Shaping a nanobody interface against an autophagy-related protein

The site considered here, on a eukaryotic autophagy-related protein, asks a binder to satisfy two kinds of chemistry at once. A helix presents nonpolar side chains among basic ones, while the neighboring loops offer acidic side chains and exposed backbone. Covering the nonpolar surface risks stripping water from polar groups that then need new partners.

The target sequence is: MSKPSYKTKHSFERRQAEYNRIREKFSDRVPVIVEKAERSDIADIDKKKYLVPGDLSVAKFLFVVRHRIRLSEDKDIFGFVHNNQSPVVASALMSSLYEEHKDEDGFLYMTYNEEKPLDN

The starting binder is a nanobody of 125 residues: DVQLVESGGGLVQPGGSLRLSCAASGFTFRDYNMGWFRQAPGKEREFIGAIFAGGDSTYYADSEQGRFTISRDNSKNTLYLQMNSLRPEDTAVYYCAKRGIYSVNIVSPKFVDYWGQGTLVTVSS

Co-folded model of the target and the binder:
Amino acid sequence: MSKPSYKTKHSFERRQAEYNRIREKFSDRVPVIVEKAERSDIADIDKKKYLVPGDLSVAKFLFVVRHRIRLSEDKDIFGFVHNNQSPVVASALMSSLYEEHKDEDGFLYMTYNEEKPLDN
Amino acid sequence: DVQLVESGGGLVQPGGSLRLSCAASGFTFRDYNMGWFRQAPGKEREFIGAIFAGGDSTYYADSEQGRFTISRDNSKNTLYLQMNSLRPEDTAVYYCAKRGIYSVNIVSPKFVDYWGQGTLVTVSS
Repeated sequence: MSKPSYKTKHSFERRQAEYNRIREKFSDRVPVIVEKAERSDIADIDKKKYLVPGDLSVAKFLFVVRHRIRLSEDKDIFGFVHNNQSPVVASALMSSLYEEHKDEDGFLYMTYNEEKPLDN
Repeated sequence: DVQLVESGGGLVQPGGSLRLSCAASGFTFRDYNMGWFRQAPGKEREFIGAIFAGGDSTYYADSEQGRFTISRDNSKNTLYLQMNSLRPEDTAVYYCAKRGIYSVNIVSPKFVDYWGQGTLVTVSS
């Protein structure tokens, strides 16, 4: 059984309250929730909540994620927004992704998956 | 078509320095993670380091110990490798590498989209 999603485990009110606390203390960081894609065989990440610099690339952020899940060197991972529906290009900045795709609770939600997105 | 053309290789004495260039064409250079690999005689292709798109951050193999610096000039579509304090064991063919637009695995040669032709670096007294 995969672990419950962050949104299932935490009510909207609690997530929004947490976001407000973060903004009071770290106004220059991007608050991100990252989770394994549903139905993926890839390892679950042990820590889902991150505060990242806005000028960090998605590629660099996901490079950190792959190390935390101990993904073997012969595998790749890919990032998605909108519940694993919209792949994110590696060159995107976390700040740009946040402004375009942030949730109403204030967090950016991303998933990771081992399955390569279709080009075009 | 994608092309990667390395240059700057040659013969250099131990302790010397050399700067390699990789001219890229056929894709939007600034959007892609780029890397350098090398292959010594009788060995497999070895990761040296990479530079990430979007933020100019770099990542180096532990073995390089600060002797090598990767940079890019997006206005010239060129990737660089500055090599200092060269040793005979650095003798190899050096390859420029391009990754896919969604790919984040920068270490494994398995996920390189396109390789350059390579440029030979010989370190010998």

All structures and outcomes described here come from computational prediction and assessment of the interface, not from measurement. Residues are numbered sequentially along each chain, not by an antibody convention. Each step modifies the best design so far, called the template.

Step 1 makes Ser108Asn and Phe111Lys in the binder's CDR3. Ser108 only grazes target Glu73, whereas Phe111 rests against target Asp74, Lys75 and Asp76. When modeled, the pair appears to impair binding severely. No reliable bound arrangement emerges. Lysine might seem suited to an acidic loop, but it may be a poor substitute for the ring's broad packing surface, and its effect cannot be separated from that of Ser108Asn.

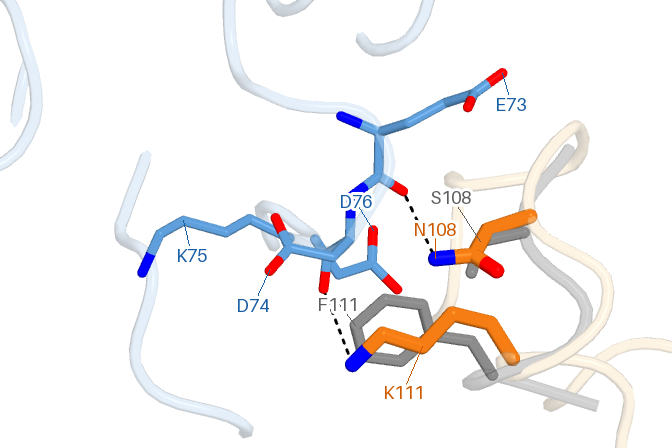
Phe111Lys and Ser108Asn beside target Glu73, Asp74, Lys75 and Asp76, with old side chains in gray, new ones in orange and target residues in blue. In every panel, a dashed line is a polar contact in that particular model; only those that persist from model to model count as bonds in the text.

Step 2 combines Ser103Phe and Ile106Met in CDR3. Ser103 hydrogen-bonds to target Asp76, and Ile106 lies against target Phe63. Once both are replaced, the binder is expected to grip more loosely than the template does. Its placement is too uncertain to assign contacts. Phenylalanine cannot supply serine's hydrogen bond, and methionine is more flexible than isoleucine, so either could contribute.

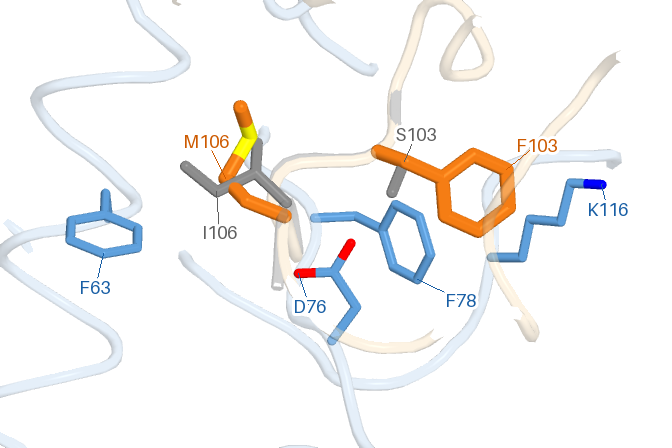
Ser103Phe and Ile106Met with target Phe63, Asp76, Phe78 and Lys116.

Step 3 introduces Asn105Arg in CDR3. Asn105 packs against target Arg66 and Asp76, hydrogen-bonds to the backbone of target Glu73 and Lys75, and bonds to Asp76 through its own backbone. Against the template, predicted binding is weaker. The complex cannot be modeled with confidence, but arginine is plausibly too long to reproduce the compact amide's bonds and may be repelled by Arg66.

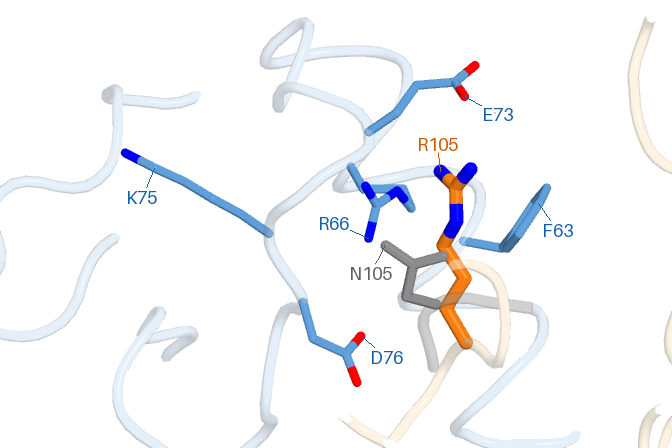
Asn105Arg among target Phe63, Arg66, Glu73, Lys75 and Asp76.

Step 4 makes Arg99Tyr, at a CDR3 position with no persistent target contact. The computed effect is a tighter hold, and the substitution enters the template. Tyr99 makes no steady contact either, and the hydrogen bond from binder Ser103 to target Asp76 disappears. The contacts do not explain the gain, although an indirect effect on loop shape is possible.

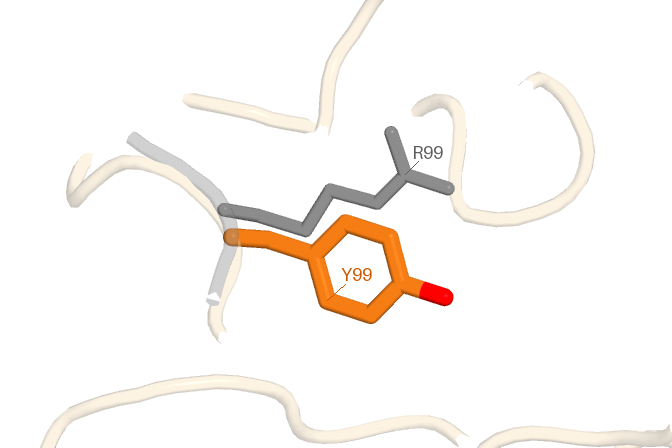
Arg99Tyr, with no target residue near enough to be drawn.

Step 5 pairs Phe52Gln with Gly55His in CDR2. Phe52 covers Ala59, Lys60 and Phe63 of the target helix, while Gly55 skims target Asp55, Ser57 and Leu93. Predicted binding deteriorates sharply relative to the template, and no dependable pose is found. Glutamine may cover the nonpolar patch poorly, or histidine may crowd a turn that suits glycine.

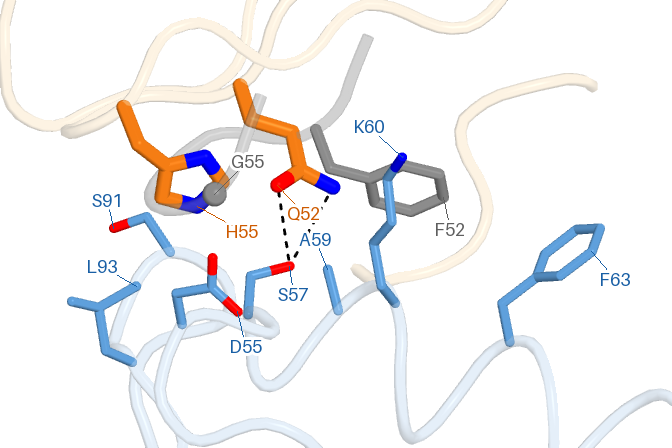
Phe52Gln and Gly55His near target Asp55, Ser57, Ala59, Lys60, Phe63 and Leu93.

Step 6 makes Ser57Asp in CDR2 and Tyr102Asn in CDR3. Binder Ser57 brushes target Lys60, and Tyr102 packs among target Phe78, Pro87, Val88, Val89 and Pro117. If both substitutions are made, binding is predicted to be better, and both are carried forward. Asp57 lies against Lys60 and hydrogen-bonds to the backbone of target Ser57, while Asn102 contacts target Ala90 and bonds to its backbone. Hydrogen bonds also appear from binder Asp31, the Thr58 backbone and Ser103 to target Ser91, Lys60 and Asp76, respectively. Binder Ile101 releases target Val89 and Ala90, and binder Val104 leaves target Ile77. The new polar contacts may outweigh the lost packing, though this step alone cannot apportion credit.

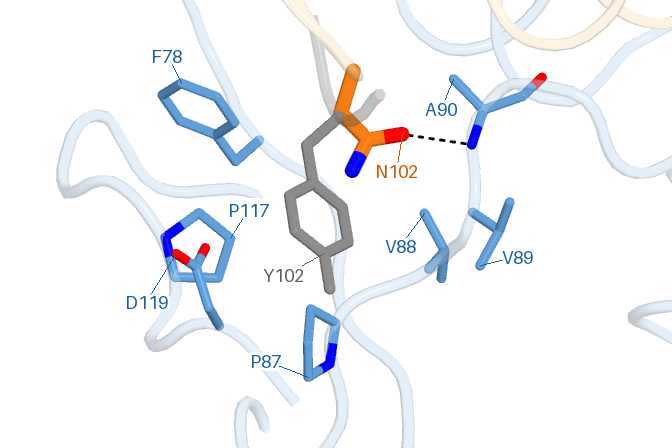
Tyr102Asn with target Phe78, Pro87, Val88, Val89, Ala90 and Pro117.

Step 7 introduces Ile101Arg and Val107Ile, at CDR3 positions that lack steady target contacts in the template. The modeled pair appears to leave binding essentially unaffected and is not retained. Arg101 finds no lasting partner. Ile107 reaches target Phe63, perhaps adding little because other binder residues already cover that ring.

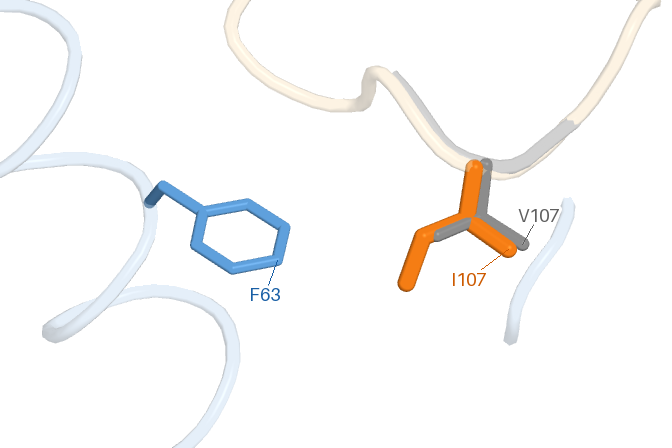
Val107Ile beside target Phe63.

Step 8 combines Phe52Trp and Asp57Asn. Phe52 sits on target Ala59, Lys60 and Phe63, and Asp57 engages target Lys60 and the backbone of target Ser57. With these substitutions, the binder is expected to grip far more loosely than the template. Trp52 keeps the same helix partners, but Asn57 makes only glancing contact. Binder Val107 gains target Phe63, while binder Asp31 and Ala53 lose hydrogen bonds to target Ser91 and Ser57, and binder Val104 leaves target Ala59. The larger ring may displace CDR2, with the loss of negative charge near Lys60 possibly contributing.

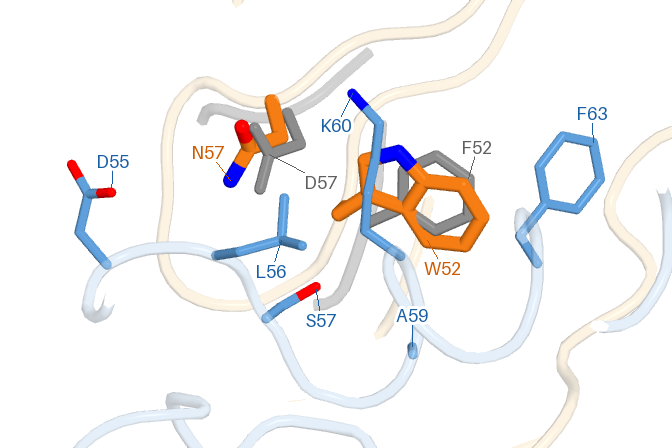
Phe52Trp and Asp57Asn with target Ser57, Ala59, Lys60 and Phe63.

Step 9 makes Ile106Pro, replacing a side chain that leans on target Phe63. Compared with the template, computed binding is weaker. Pro106 still touches Phe63, but binder Val104 trades target Ala59 for Arg66 and Ile77, and binder Asn102 stops packing against target Ala90. Proline restricts the backbone and removes its amide hydrogen, which may distort the loop even though the local contact survives.

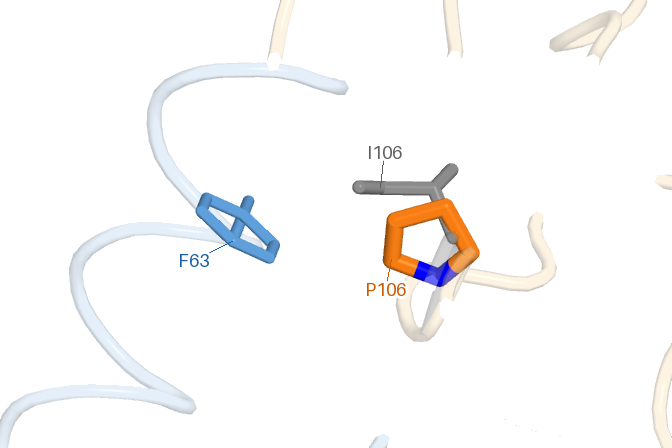
Ile106Pro beside target Phe63.

Step 10 makes Val107Ile alone, where the valine has no stable target partner. The predicted hold is neither appreciably tighter nor looser, so the template stands. Ile107 again meets target Phe63, and binder Asp31 loses its hydrogen bond to target Ser91. An added nonpolar contact evidently need not bring a net gain.

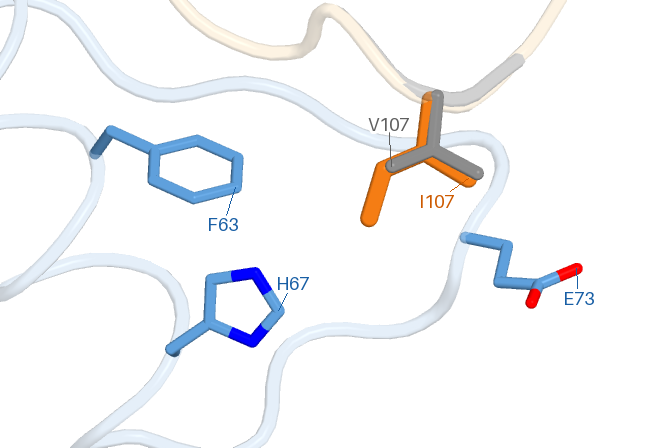
Val107Ile with target Phe63, His67 and Glu73.

Step 11 pairs Asp31Gly in CDR1 with Val104Asp in CDR3. Asp31 hydrogen-bonds to target Ser91. Val104 nestles against target Ala59, Leu62 and Phe63, with its backbone bonded to target Asp76. If both are replaced, binding is expected to be much poorer. Gly31 scarcely reaches Ser91, and binder Thr58 loses its bond to target Lys60. Asp104 keeps the backbone bond and contacts target Arg66 and Ile77, forming a salt bridge with the former and bonding to the latter's backbone, but it also lies near the like charge of Asp76. Repulsion and the cost of burying a carboxylate probably outweigh the salt bridge, although Asp31Gly may share the blame.

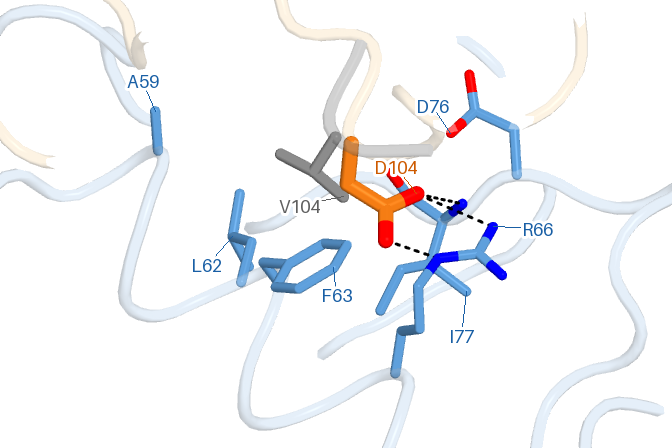
Val104Asp among target Ala59, Leu62, Phe63, Arg66, Asp76 and Ile77.

Step 12 makes Arg30Ser in CDR1 and the reversion Asp57Ser. Arg30 lightly touches target Ser91, while Asp57 contacts target Lys60 and bonds to the backbone of target Ser57. Binding appears about unchanged in the model, and the template is kept. Ser30 remains marginal, and binder Ser57 packs against Lys60 without the hydrogen bond. That bond and the negative charge therefore seem dispensable, which points toward Tyr102Asn as the main contributor in step 6.

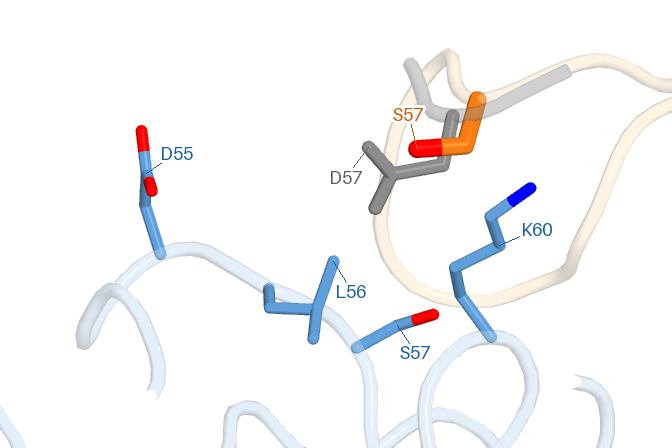
Asp57Ser with target Asp55, Leu56, Ser57 and Lys60.

Step 13 combines Gly54Gln in CDR2 with Asn102Val. Gly54 lies at the fringe of target Ser57, Ser91 and Leu93, and Asn102 touches target Ala90 and bonds to its backbone. As modeled, the pair appears to impair binding greatly. Gln54 presses against glycine's former neighbors and bonds to the Ser91 backbone, Val102 contacts target Phe78 instead of Ala90, and binder Ile101 regains target Val89 and Ala90. However, binder Asp31, Ala53 and Thr58 all lose hydrogen bonds to the target. Bulk at position 54 may unseat CDR2, and valine cannot replace the amide's bond, but neither cause is isolated.

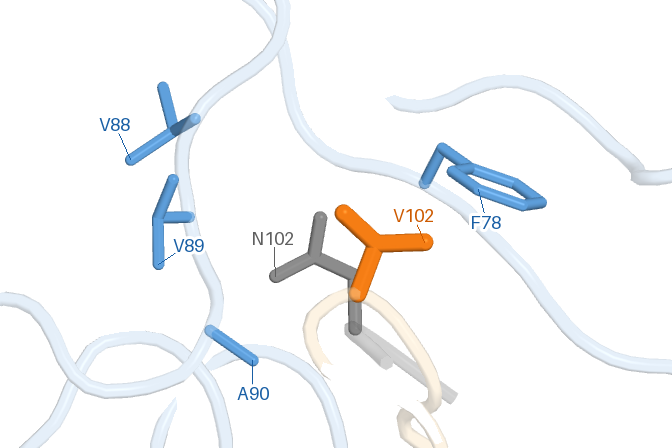
Asn102Val with target Phe78, Val88, Val89 and Ala90.

Step 14 makes Phe52Trp and Tyr59Ile in CDR2. Both original rings contact target Phe63, and Phe52 also covers target Ala59 and Lys60. Once they are replaced, the predicted grip is far looser than the template's. The new side chains keep those partners, binder Asp57 forms a salt bridge with Lys60, and binder Val104 reaches target Ile77. Yet binder Ala53, Thr58 and Ser103 lose their bonds to target Ser57, Lys60 and Asp76. Both tryptophan variants lose the Ala53 bond, suggesting that the larger ring shifts CDR2, although neither tests it alone.

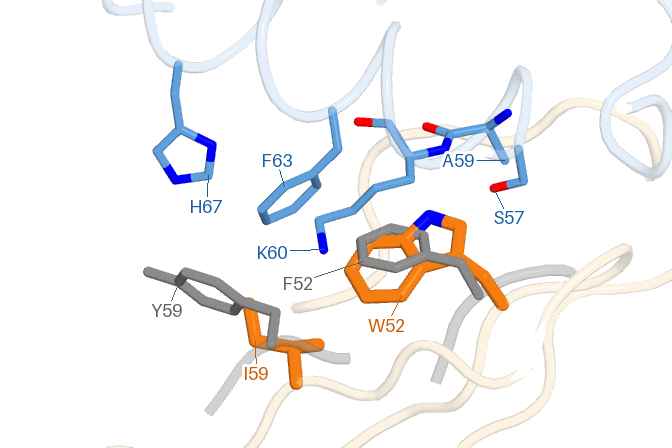
Phe52Trp and Tyr59Ile with target Ser57, Ala59, Lys60, Phe63 and His67.

Step 15 pairs Phe52Arg with Asn105Ser. Phe52 rests on the target helix, while Asn105 contacts target Arg66 and hydrogen-bonds with target Glu73, Lys75 and Asp76. Relative to the template, predicted binding is much weaker, and no trustworthy complex results. Arginine would bring positive charge toward target Lys60, and serine is probably too short to span asparagine's backbone partners, so both regions may suffer.

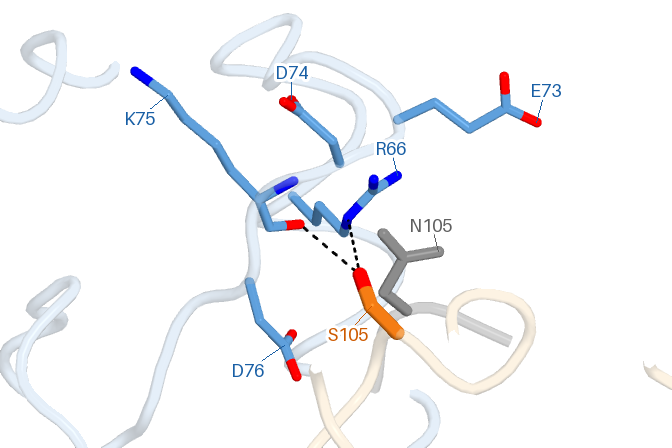
Asn105Ser with target Arg66, Glu73, Asp74, Lys75 and Asp76.

Step 16 introduces Phe29Ile in CDR1 and Ile101Arg in CDR3, replacing residues that do not consistently touch the target. The computed hold is tighter, and both join the template. Neither new side chain makes a steady contact. Binder Val104 gains target Arg66 and Ile77, while binder Asp31 and Thr58 lose their hydrogen bonds and Asn102 loses its packing against target Ala90. These shifts do not clearly explain the gain. Steps 7 and 10 suggest that Ile101Arg does little, hinting at an indirect role for Phe29Ile, but the two may act together.

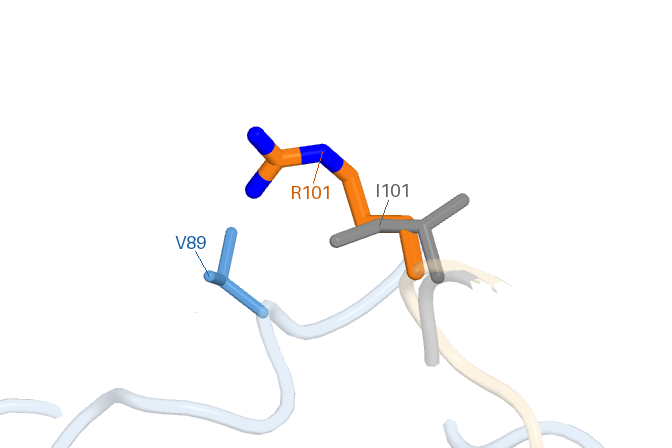
Ile101Arg near target Val89.

Step 17 makes the reversion Asn102Tyr, removing an amide that hydrogen-bonds to the backbone of target Ala90. If it is made, binding is predicted to be poorer, so asparagine stays. Tyr102 recovers its packing among target Phe78, Pro87, Val88, Val89 and Pro117, and binder Arg101 now contacts Val89 and pairs its backbone with that of Ala90. This isolated comparison suggests that a small, well-placed polar group suits the position better than extensive aromatic contact.

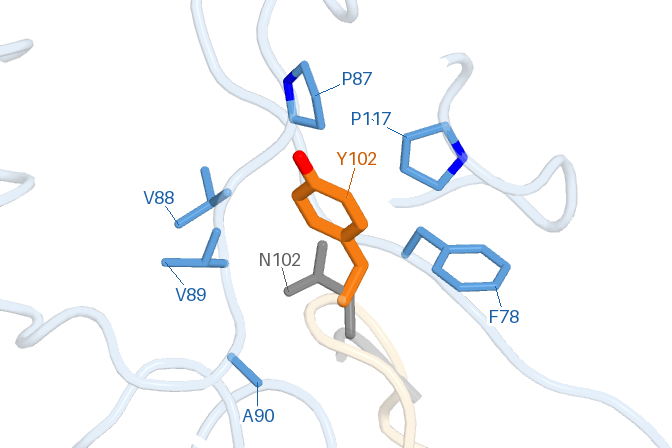
Asn102Tyr with target Phe78, Pro87, Val88, Val89, Ala90 and Pro117.

The best design overall is the template from step 16, which carries Phe29Ile, Ser57Asp, Arg99Tyr, Ile101Arg and Tyr102Asn. It is predicted to bind far better than the starting nanobody, and its interface is modeled with confidence.

Its sequence is: DVQLVESGGGLVQPGGSLRLSCAASGFTIRDYNMGWFRQAPGKEREFIGAIFAGGDDTYYADSEQGRFTISRDNSKNTLYLQMNSLRPEDTAVYYCAKYGRNSVNIVSPKFVDYWGQGTLVTVSS

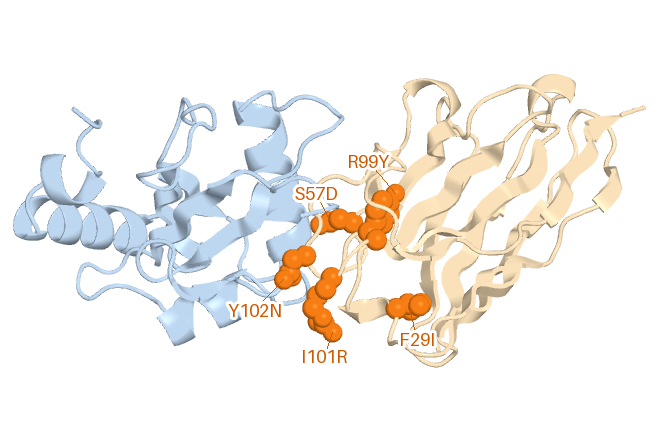
The final complex, with the target in pale blue, the binder in pale orange and side chains that differ from the start as orange spheres.

Taken together, the predictions favor closely fitted nonpolar side chains around target Phe63, supplied by binder Phe52, Tyr59, Val104 and Ile106. Along the target's acidic loop, they favor a compact amide at binder position 105 and a ring at 111, supported by hydrogen bonds from the backbone of binder Val104 and Asn105 to target Asp76, and from binder Lys110 to the backbone of target Asp74. At binder position 102 they prefer asparagine, bonded to the backbone of target Ala90, over tyrosine. Binder Ala53 ties CDR2 to target Ser57, while binder position 57 accepts aspartate or serine and 107 accepts valine or isoleucine. Residues without direct contacts also matter, as binder Tyr99 shows.

The predictions disfavor arginine at binder position 105 and proline at 106. On the less certain evidence of paired substitutions, they also disfavor enlarging Phe52 or making it polar, adding bulk at binder positions 54, 55 or 103, and placing charge at 104 or 111. Overall, they favor preserving the fit on the helix and the hydrogen bonds to the target's backbone over simply adding contacts.